# Shaping a minibinder against a DUF3168 domain-containing protein

A tryptophan in a loop, flanked by acidic residues, marks one side of this site on a DUF3168 domain-containing protein. Nearby, strands present a pair of aspartates among hydrophobic side chains.

Target sequence: MLPIAPMPDVELVAIDLLAEVLDDSVTVGSEWPEDLAQHLPVVAVSLGPSGGSAIKAVTANRGLDIDVLAPTKGEARDLAALVSAHLIAAQGTKRPGAQIYGVDETSFIWLPDPVTNIPRYVLVMSMVVRPA

Starting 63-residue minibinder: MSEDYGGYESEAEFRRRQIRRMLRYIERQLAYLAKKYEETGDPKYKEDFDKYLEAYRKLKRQL

Co-folded model of the target and the binder:
Amino acid sequence: MLPIAPMPDVELVAIDLLAEVLDDSVTVGSEWPEDLAQHLPVVAVSLGPSGGSAIKAVTANRGLDIDVLAPTKGEARDLAALVSAHLIAAQGTKRPGAQIYGVDETSFIWLPDPVTNIPRYVLVMSMVVRPA
Amino acid sequence: MSEDYGGYESEAEFRRRQIRRMLRYIERQLAYLAKKYEETGDPKYKEDFDKYLEAYRKLKRQL
């Protein structure tokens, strides 16, 4: 019966974790708010490219693309580093519905967009989970 | 870069993926601004819509 159990929603797991540990002034969600400038700083978590397949539904490796936006580059950088540190610190912990085994930062990139003029760092994280 | 390590990618693939993520955000902004213009008639929303549409076209050309 174990191979039938669905893998956790890693996007939601990360959002809920970050909302708990980050200052309440930080907007955490799965999408950028439509009125972005009024909600800074923002941490937006979305699933990135799929990792490897689940091994007989035991574990899943999921990629996360995380946008970190803030009024200044320094603030965005510092928040991005803090987000990565909190996610990595969650290795080996249990969250509602999910056991987290490994978390790795695979990219930490300054990626400004002249359209918005809002400073942005992009994190790519990988997270290995199982249902729990 | 290879898919078999779960998301490892080349610089070019990374750039294109980030452009596509930005395009999705702009699509949401366009829908929002069109709605606000329709609801309020405030020309500011139309001006912002036109700016985001131009940004959308410029970014899409980079794919």

The starting binder lays its first helix across the site, with a smaller contact from its second helix. Every structure here, and every verdict on whether binding rises, falls or holds, is computed rather than measured. Each design is made from the best so far, the incumbent, and its mutations carry forward only if it replaces that incumbent.

## The first helix and the loop before it

How does M22L, in the binder's first helix, alter the interaction with the target?

Result: The predicted interaction is essentially unaltered, and the starting design remains the incumbent. Leucine rests against target W32 as methionine does, and also reaches target P114. The two hydrophobic side chains appear to serve about equally well.

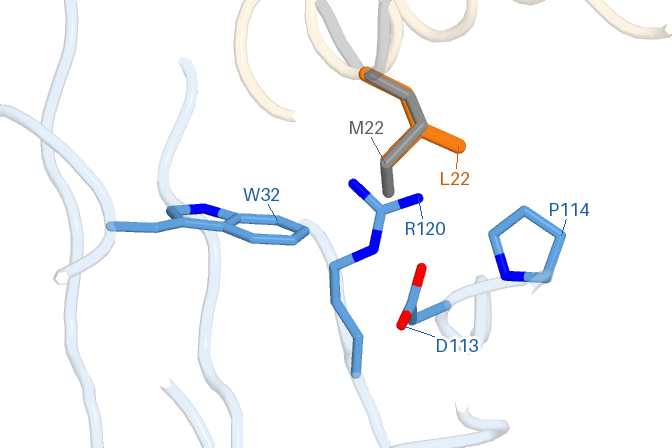
M22L with target W32, D113, P114 and R120, showing the old side chain in gray, the new one in orange and target residues in blue. Throughout, dashed lines are the polar contacts of just the one model drawn; the text follows the consensus of the predictions, so the two can differ.

Can R21K/Y32W, both in the first helix, be regarded as beneficial for engaging the target?

Result: Yes, the pair is predicted to be beneficial, and this design becomes the incumbent. Binder K21 keeps the salt bridges to target D65 and D67, while giving up arginine's packing against D65 and hydrogen bond to S46. The binder's new W32 covers target D35 as well as E34.

The binder also shifts, bringing its Y8 against target G51, its F14 against target V122, and its Q18 into a hydrogen bond with target D65. Neither mutation can be credited alone.

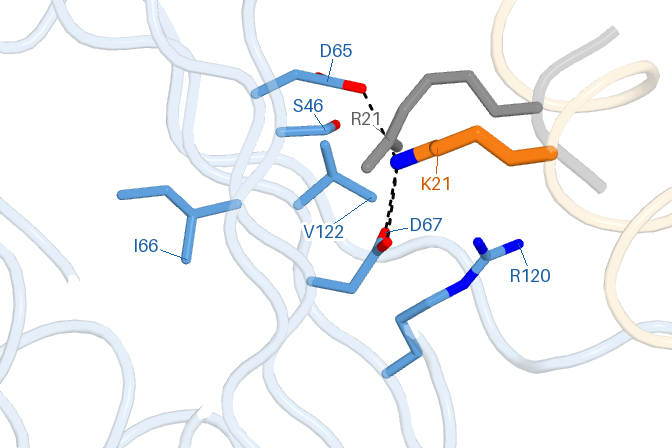
R21K with target S46, D65, D67, R120 and V122.

In what direction, if any, does E9Q, in the loop before the first helix, move binding?

Result: Predicted binding stays put, so E9 is kept. Glutamine loses glutamate's contact with target P49, while binder Y8 trades packing against target G51 for a hydrogen bond to D65. These changes may be minor or may cancel out.

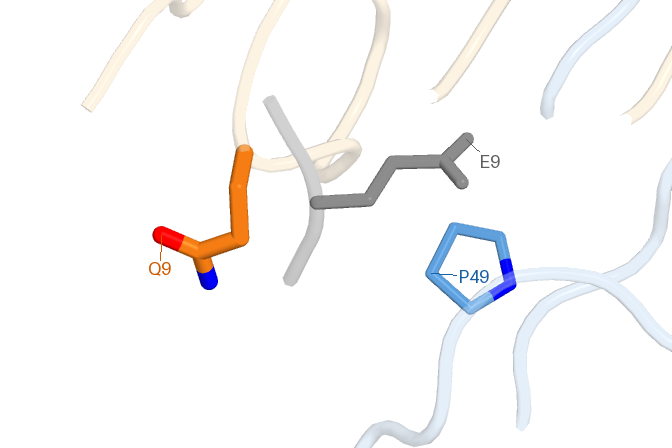
E9Q with target P49.

How does M22Y, in the first helix, alter the interaction?

Result: The predicted interaction is enhanced, and Y22 joins the incumbent. Methionine lies against target W32 and D113. Tyrosine keeps both, extends to P114 and V115, and hydrogen-bonds to D113. Elsewhere, binder Q29 meets target E34 and hydrogen-bonds to its backbone, and binder K51 replaces A55 against target V115.

Since leucine also reaches target P114 without benefit, the advantage plausibly comes from combining a broad ring with a hydroxyl that suits an aspartate.

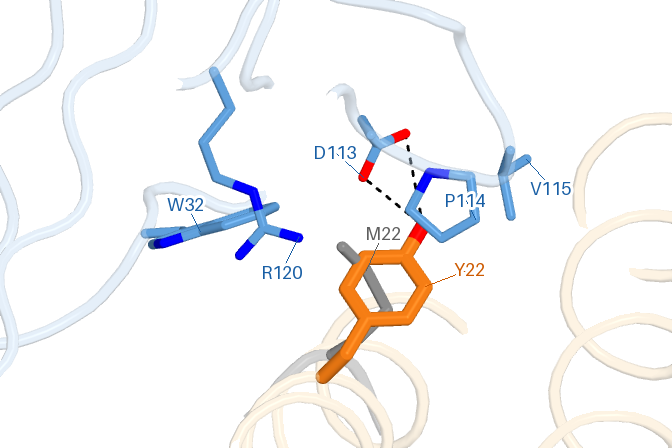
M22Y with target W32, D113, P114, V115 and R120.

## The target's strands and neighbouring loops

Is Y8F/R17F, in the binder's loop and first helix, beneficial for engagement?

Result: No, it is predicted to be detrimental and is discarded. Binder F8 keeps target P49 and gains V124, but loses tyrosine's contacts with S50 and G51 and its hydrogen bond to N61. Binder F17 lies against target G48 and D65, whereas arginine touches P49 and forms a salt bridge with D65. Removing polar partners from the interface is a likely cost.

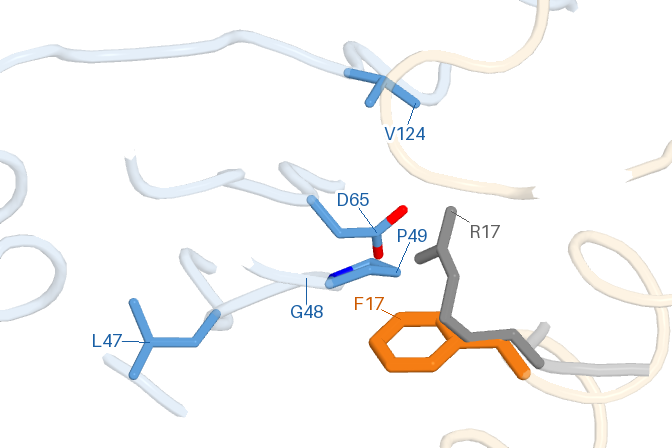
R17F with target L47, G48, P49, D65 and V124.

Which way, if any, does F14M/W32R in the binder's first helix move binding?

Result: Predicted binding moves sharply downward, and the incumbent stands. Binder F14 spans target I109, V122 and V124, but methionine holds only I109. Binder R32 retains target E34 and loses D35.

As the binder shifts, its Y5 and Y8 leave target I109 and G51, respectively. Its K21 moves away from target R120, hydrogen-bonds to S46 and presses against D65. Those gains apparently cannot replace the surface covered by the two aromatic side chains.

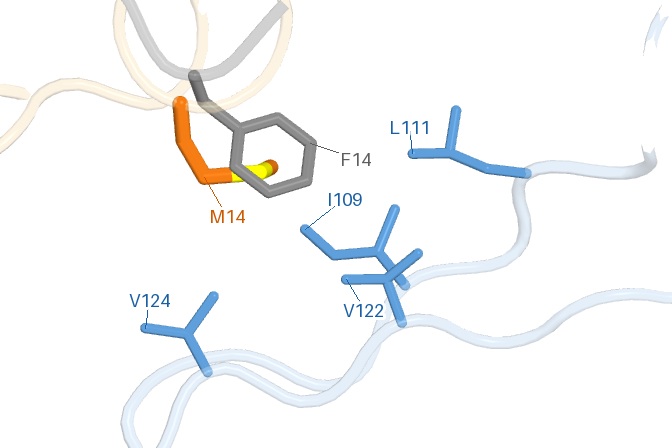
F14M with target I109, L111, V122 and V124.

How does F14Y/W32Y, at the same binder positions, alter the interaction?

Result: The modelled interaction is diminished, so neither mutation is kept. Binder Y14 touches only target I109, while binder Y32 rests on target E34 and hydrogen-bonds to D35. The binder again shifts, losing the same Y5 and Y8 contacts. A hydroxyl may fit poorly on the hydrophobic patch beneath position 14, although the paired change leaves this uncertain.

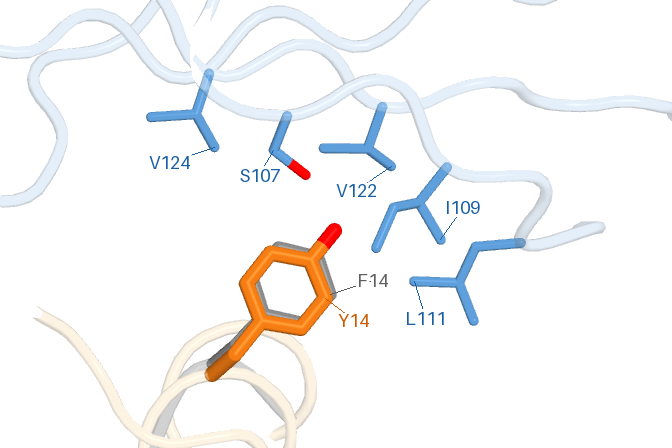
F14Y with target S107, I109, L111, V122 and V124.

Can Y5F/E38R, in the binder's loop and first helix, be considered beneficial?

Result: No, it is predicted to be inconsequential and is not adopted. Either ring at binder position 5 lies against target I109, suggesting that the hydroxyl is dispensable. Neither residue at binder position 38 makes lasting contact with the target.

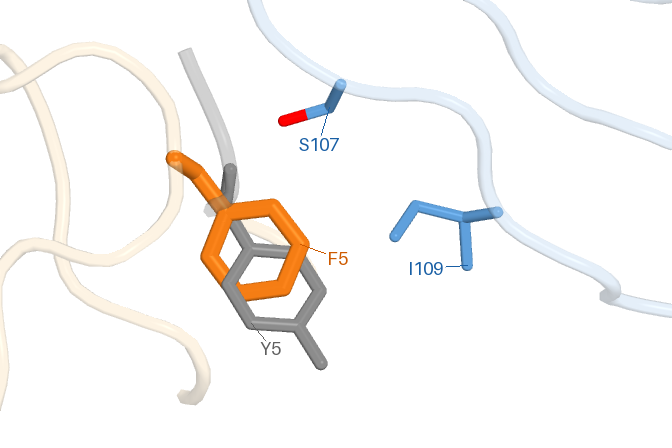
Y5F with target S107 and I109.

In what direction, if any, does Y8N/Y22K, also in the loop and first helix, move binding?

Result: Predicted binding falls steeply, and both tyrosines stay. Binder N8 loses all the steady contacts of Y8. Binder K22 still touches target W32 and V115 and forms a salt bridge with D113, but loses P114. Binder A55 replaces K51 against target V115. Charge pairing seems insufficient to offset the combined loss of ring contacts.

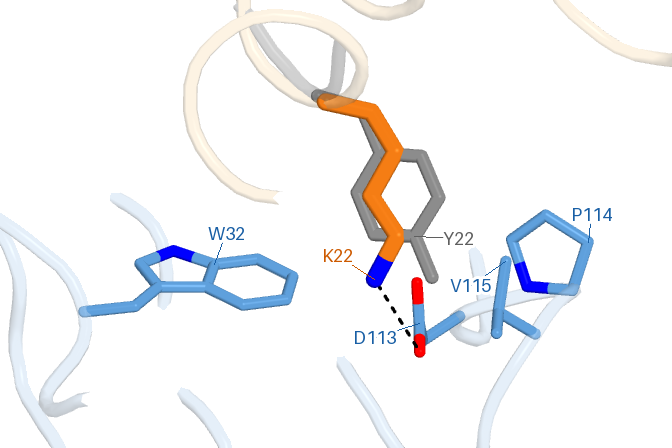
Y22K with target W32, D113, P114 and V115.

## The acidic patches

How does Q18E/Y25E, in the first helix, alter the interaction?

Result: The predicted interaction is greatly diminished, and the design is dropped. In the incumbent, Q18 hydrogen-bonds to target D65 and touches L111, while binder Y25 lies against target W32. The mutant cannot be placed reliably on the target, so its contacts are unknown. Repulsion between the added glutamates and an already acidic site is a reasonable inference.

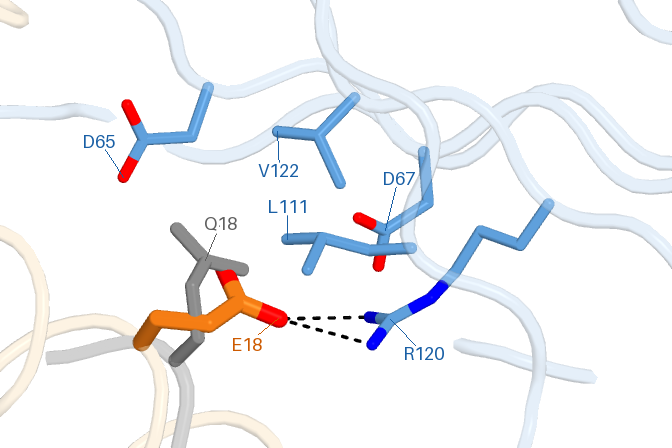
Q18E with target D65, D67, L111, R120 and V122.

Does R28Y, further along that helix, benefit engagement?

Result: No, it is predicted to be detrimental, and R28 stays. Arginine lies against target E31, forms salt bridges with E31 and E34, and hydrogen-bonds to the backbone of target W32. Tyrosine merely grazes target E31. This single mutation suggests that the acidic loop favors a long, positively charged hydrogen-bond donor.

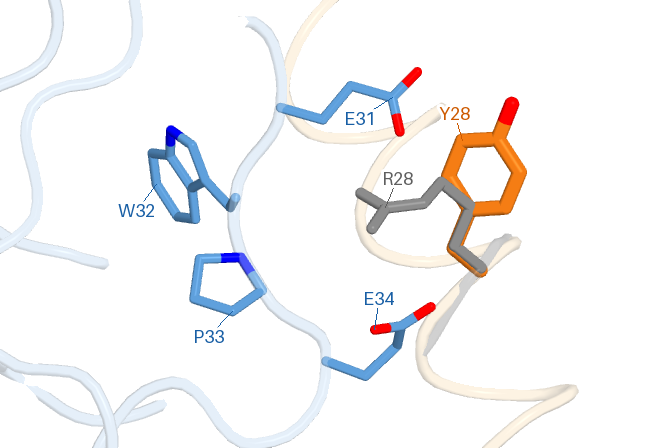
R28Y with target E31, W32, P33 and E34.

Which way, if any, does R17L/K21R in the first helix move binding?

Result: Computed binding moves far downward, leaving the incumbent in place. Binder L17 only brushes target P49 and D65, and the salt bridge is gone. Binder R21 pairs with target D65 and hydrogen-bonds to the L47 backbone, but loses lysine's bridge to D67. Binder Y8 moves from target G51 to D65.

Because R21 reaches both aspartates in the starting design, the trouble probably lies in this combination's reduced charge pairing more than in arginine itself.

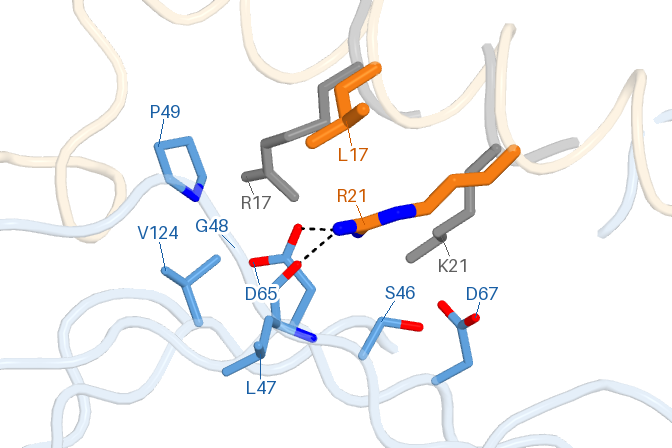
R17L/K21R with target S46, L47, P49, D65 and D67.

## The binder's loop and helical faces

How does Y5N/Y8W, in the binder's loop, alter the interaction?

Result: The predicted interaction is about the same, and the incumbent is retained. Binder N5 loses target I109, and binder W8 loses target P49, S50, G51 and N61, with no steady replacements. The contacts do not explain this tolerance, but it suggests that these loop interactions contribute little.

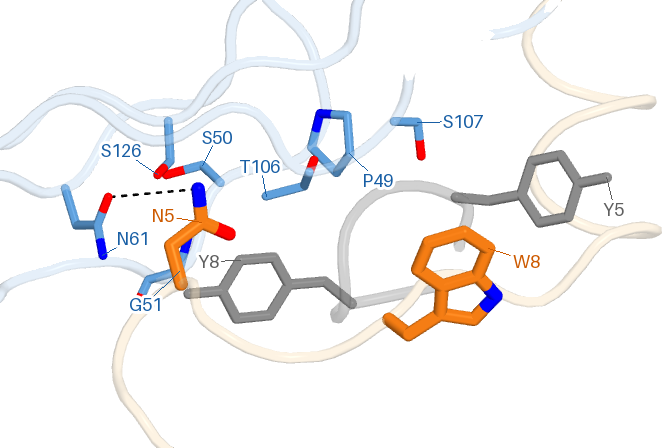
Y5N/Y8W, with the old binder laid onto the new pose, near target P49, S50, G51, N61 and S107.

Can I26V/A31P, in the binder's first helix, be regarded as beneficial?

Result: Yes, it is predicted to be beneficial and becomes the incumbent. Neither position makes steady contact with the target before or after. Binder Q18 gains target V122, while binder Y5, Y8 and K51 lose target I109, G51 and V115, respectively.

These contacts do not clearly explain the gain. Proline tends to bend or disrupt a helix and might adjust the fit, but neither mutation is tested alone.

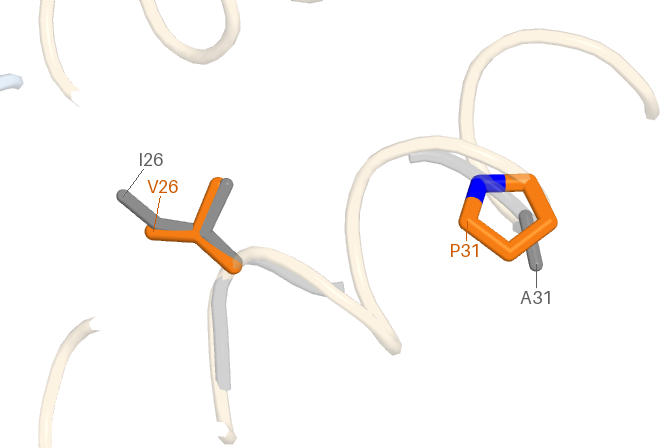
I26V/A31P, with no target residue close enough to be drawn.

In what direction, if any, does Y25H in the first helix move binding?

Result: Expected binding holds level, and Y25 is kept. Histidine rests against target W32 as tyrosine does, and binder K21 adds packing against target D67. A smaller flat ring appears sufficient here.

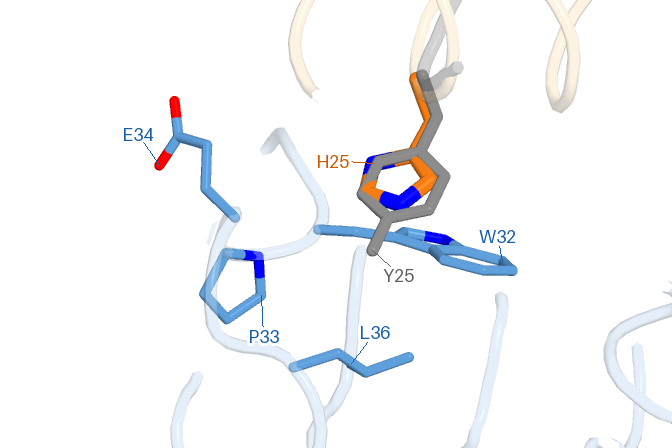
Y25H with target W32, P33, E34 and L36.

How does D4G/A55F, in the binder's loop and second helix, alter the interaction?

Result: The modelled interaction is diminished, and the pair is set aside. Binder D4 only skims target N61 and S126, whereas G4 makes a backbone hydrogen bond to target S107. Binder F55 settles against target P114 and V115, where alanine scarcely reaches V115. The added contacts do not explain the decline, though loop flexibility or crowding by the ring could contribute.

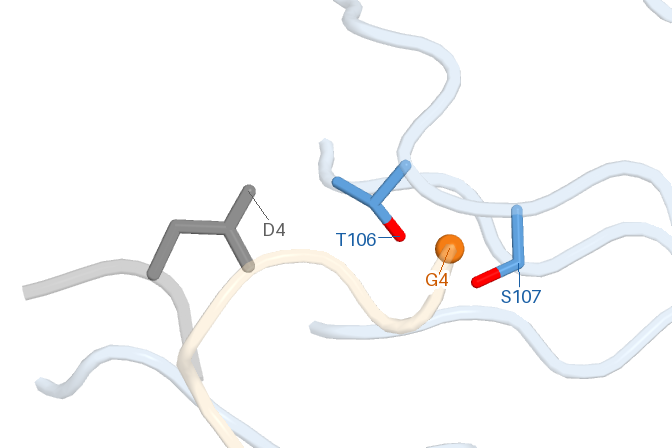
D4G, with the old binder laid onto the new pose, near target T106 and S107.

Is D4L/Y22I, in the binder's loop and first helix, beneficial for engagement?

Result: No, it is predicted to be strongly detrimental and is discarded. Binder L4 makes a backbone hydrogen bond to target S107. Binder I22 keeps target P114 and V115 but loses W32 and D113, including the hydrogen bond. Binder Q29 lets go of target E34 and binder F14 of target V124, although binder Y52 and A55 gain target T116 and V115, respectively. Losing tyrosine's reach is a plausible cause, but D4L may share the blame.

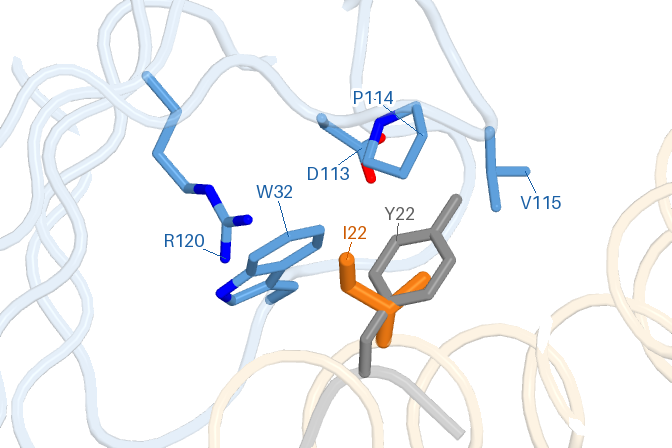
Y22I with target W32, D113, P114, V115 and R120.

## The whole interface

The best design carries R21K/M22Y/I26V/A31P/Y32W. It is predicted to bind far better than the starting design, and its interface is modelled with confidence.

Final sequence: MSEDYGGYESEAEFRRRQIRKYLRYVERQLPWLAKKYEETGDPKYKEDFDKYLEAYRKLKRQL

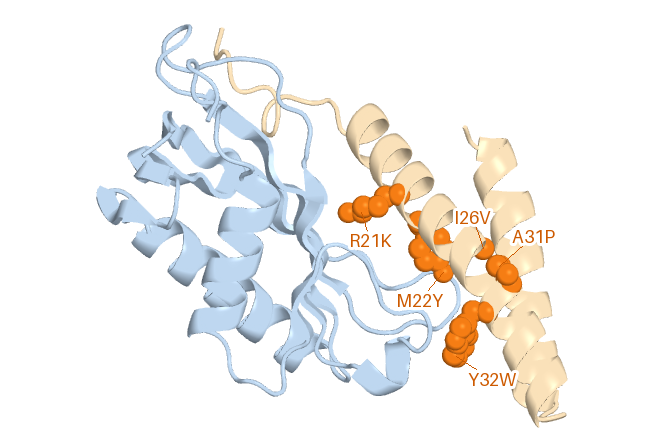
The final complex, with the target pale blue, the binder pale orange and side chains that differ from the start as orange spheres.

The predictions favor a helix that meets the target's acidic residues with positive charges and neutral hydrogen-bond donors. Binder R17, Q18 and K21 serve the target's D65 and D67 patch, while binder R28 and Q29 engage the loop bearing target E31 and E34.

They also favor aromatic side chains around these polar contacts. Binder F14 covers target I109, V122 and V124, and binder Y22 spans target W32 and the D113 to V115 loop. Tyrosine or histidine at binder position 25 suits target W32, binder W32 covers target E34 and D35, and binder Y52 rests on target V115. The binder's early loop appears more tolerant, and its V26 and P31 are favored together for reasons that remain unclear.

The predictions argue against replacing binder R28 with tyrosine. With less certainty, because the evidence comes from paired mutations, they also discourage glutamates at binder positions 18 and 25, hydrophobic replacements for R17, methionine or tyrosine in place of F14, and giving up the binder's Y22 or W32.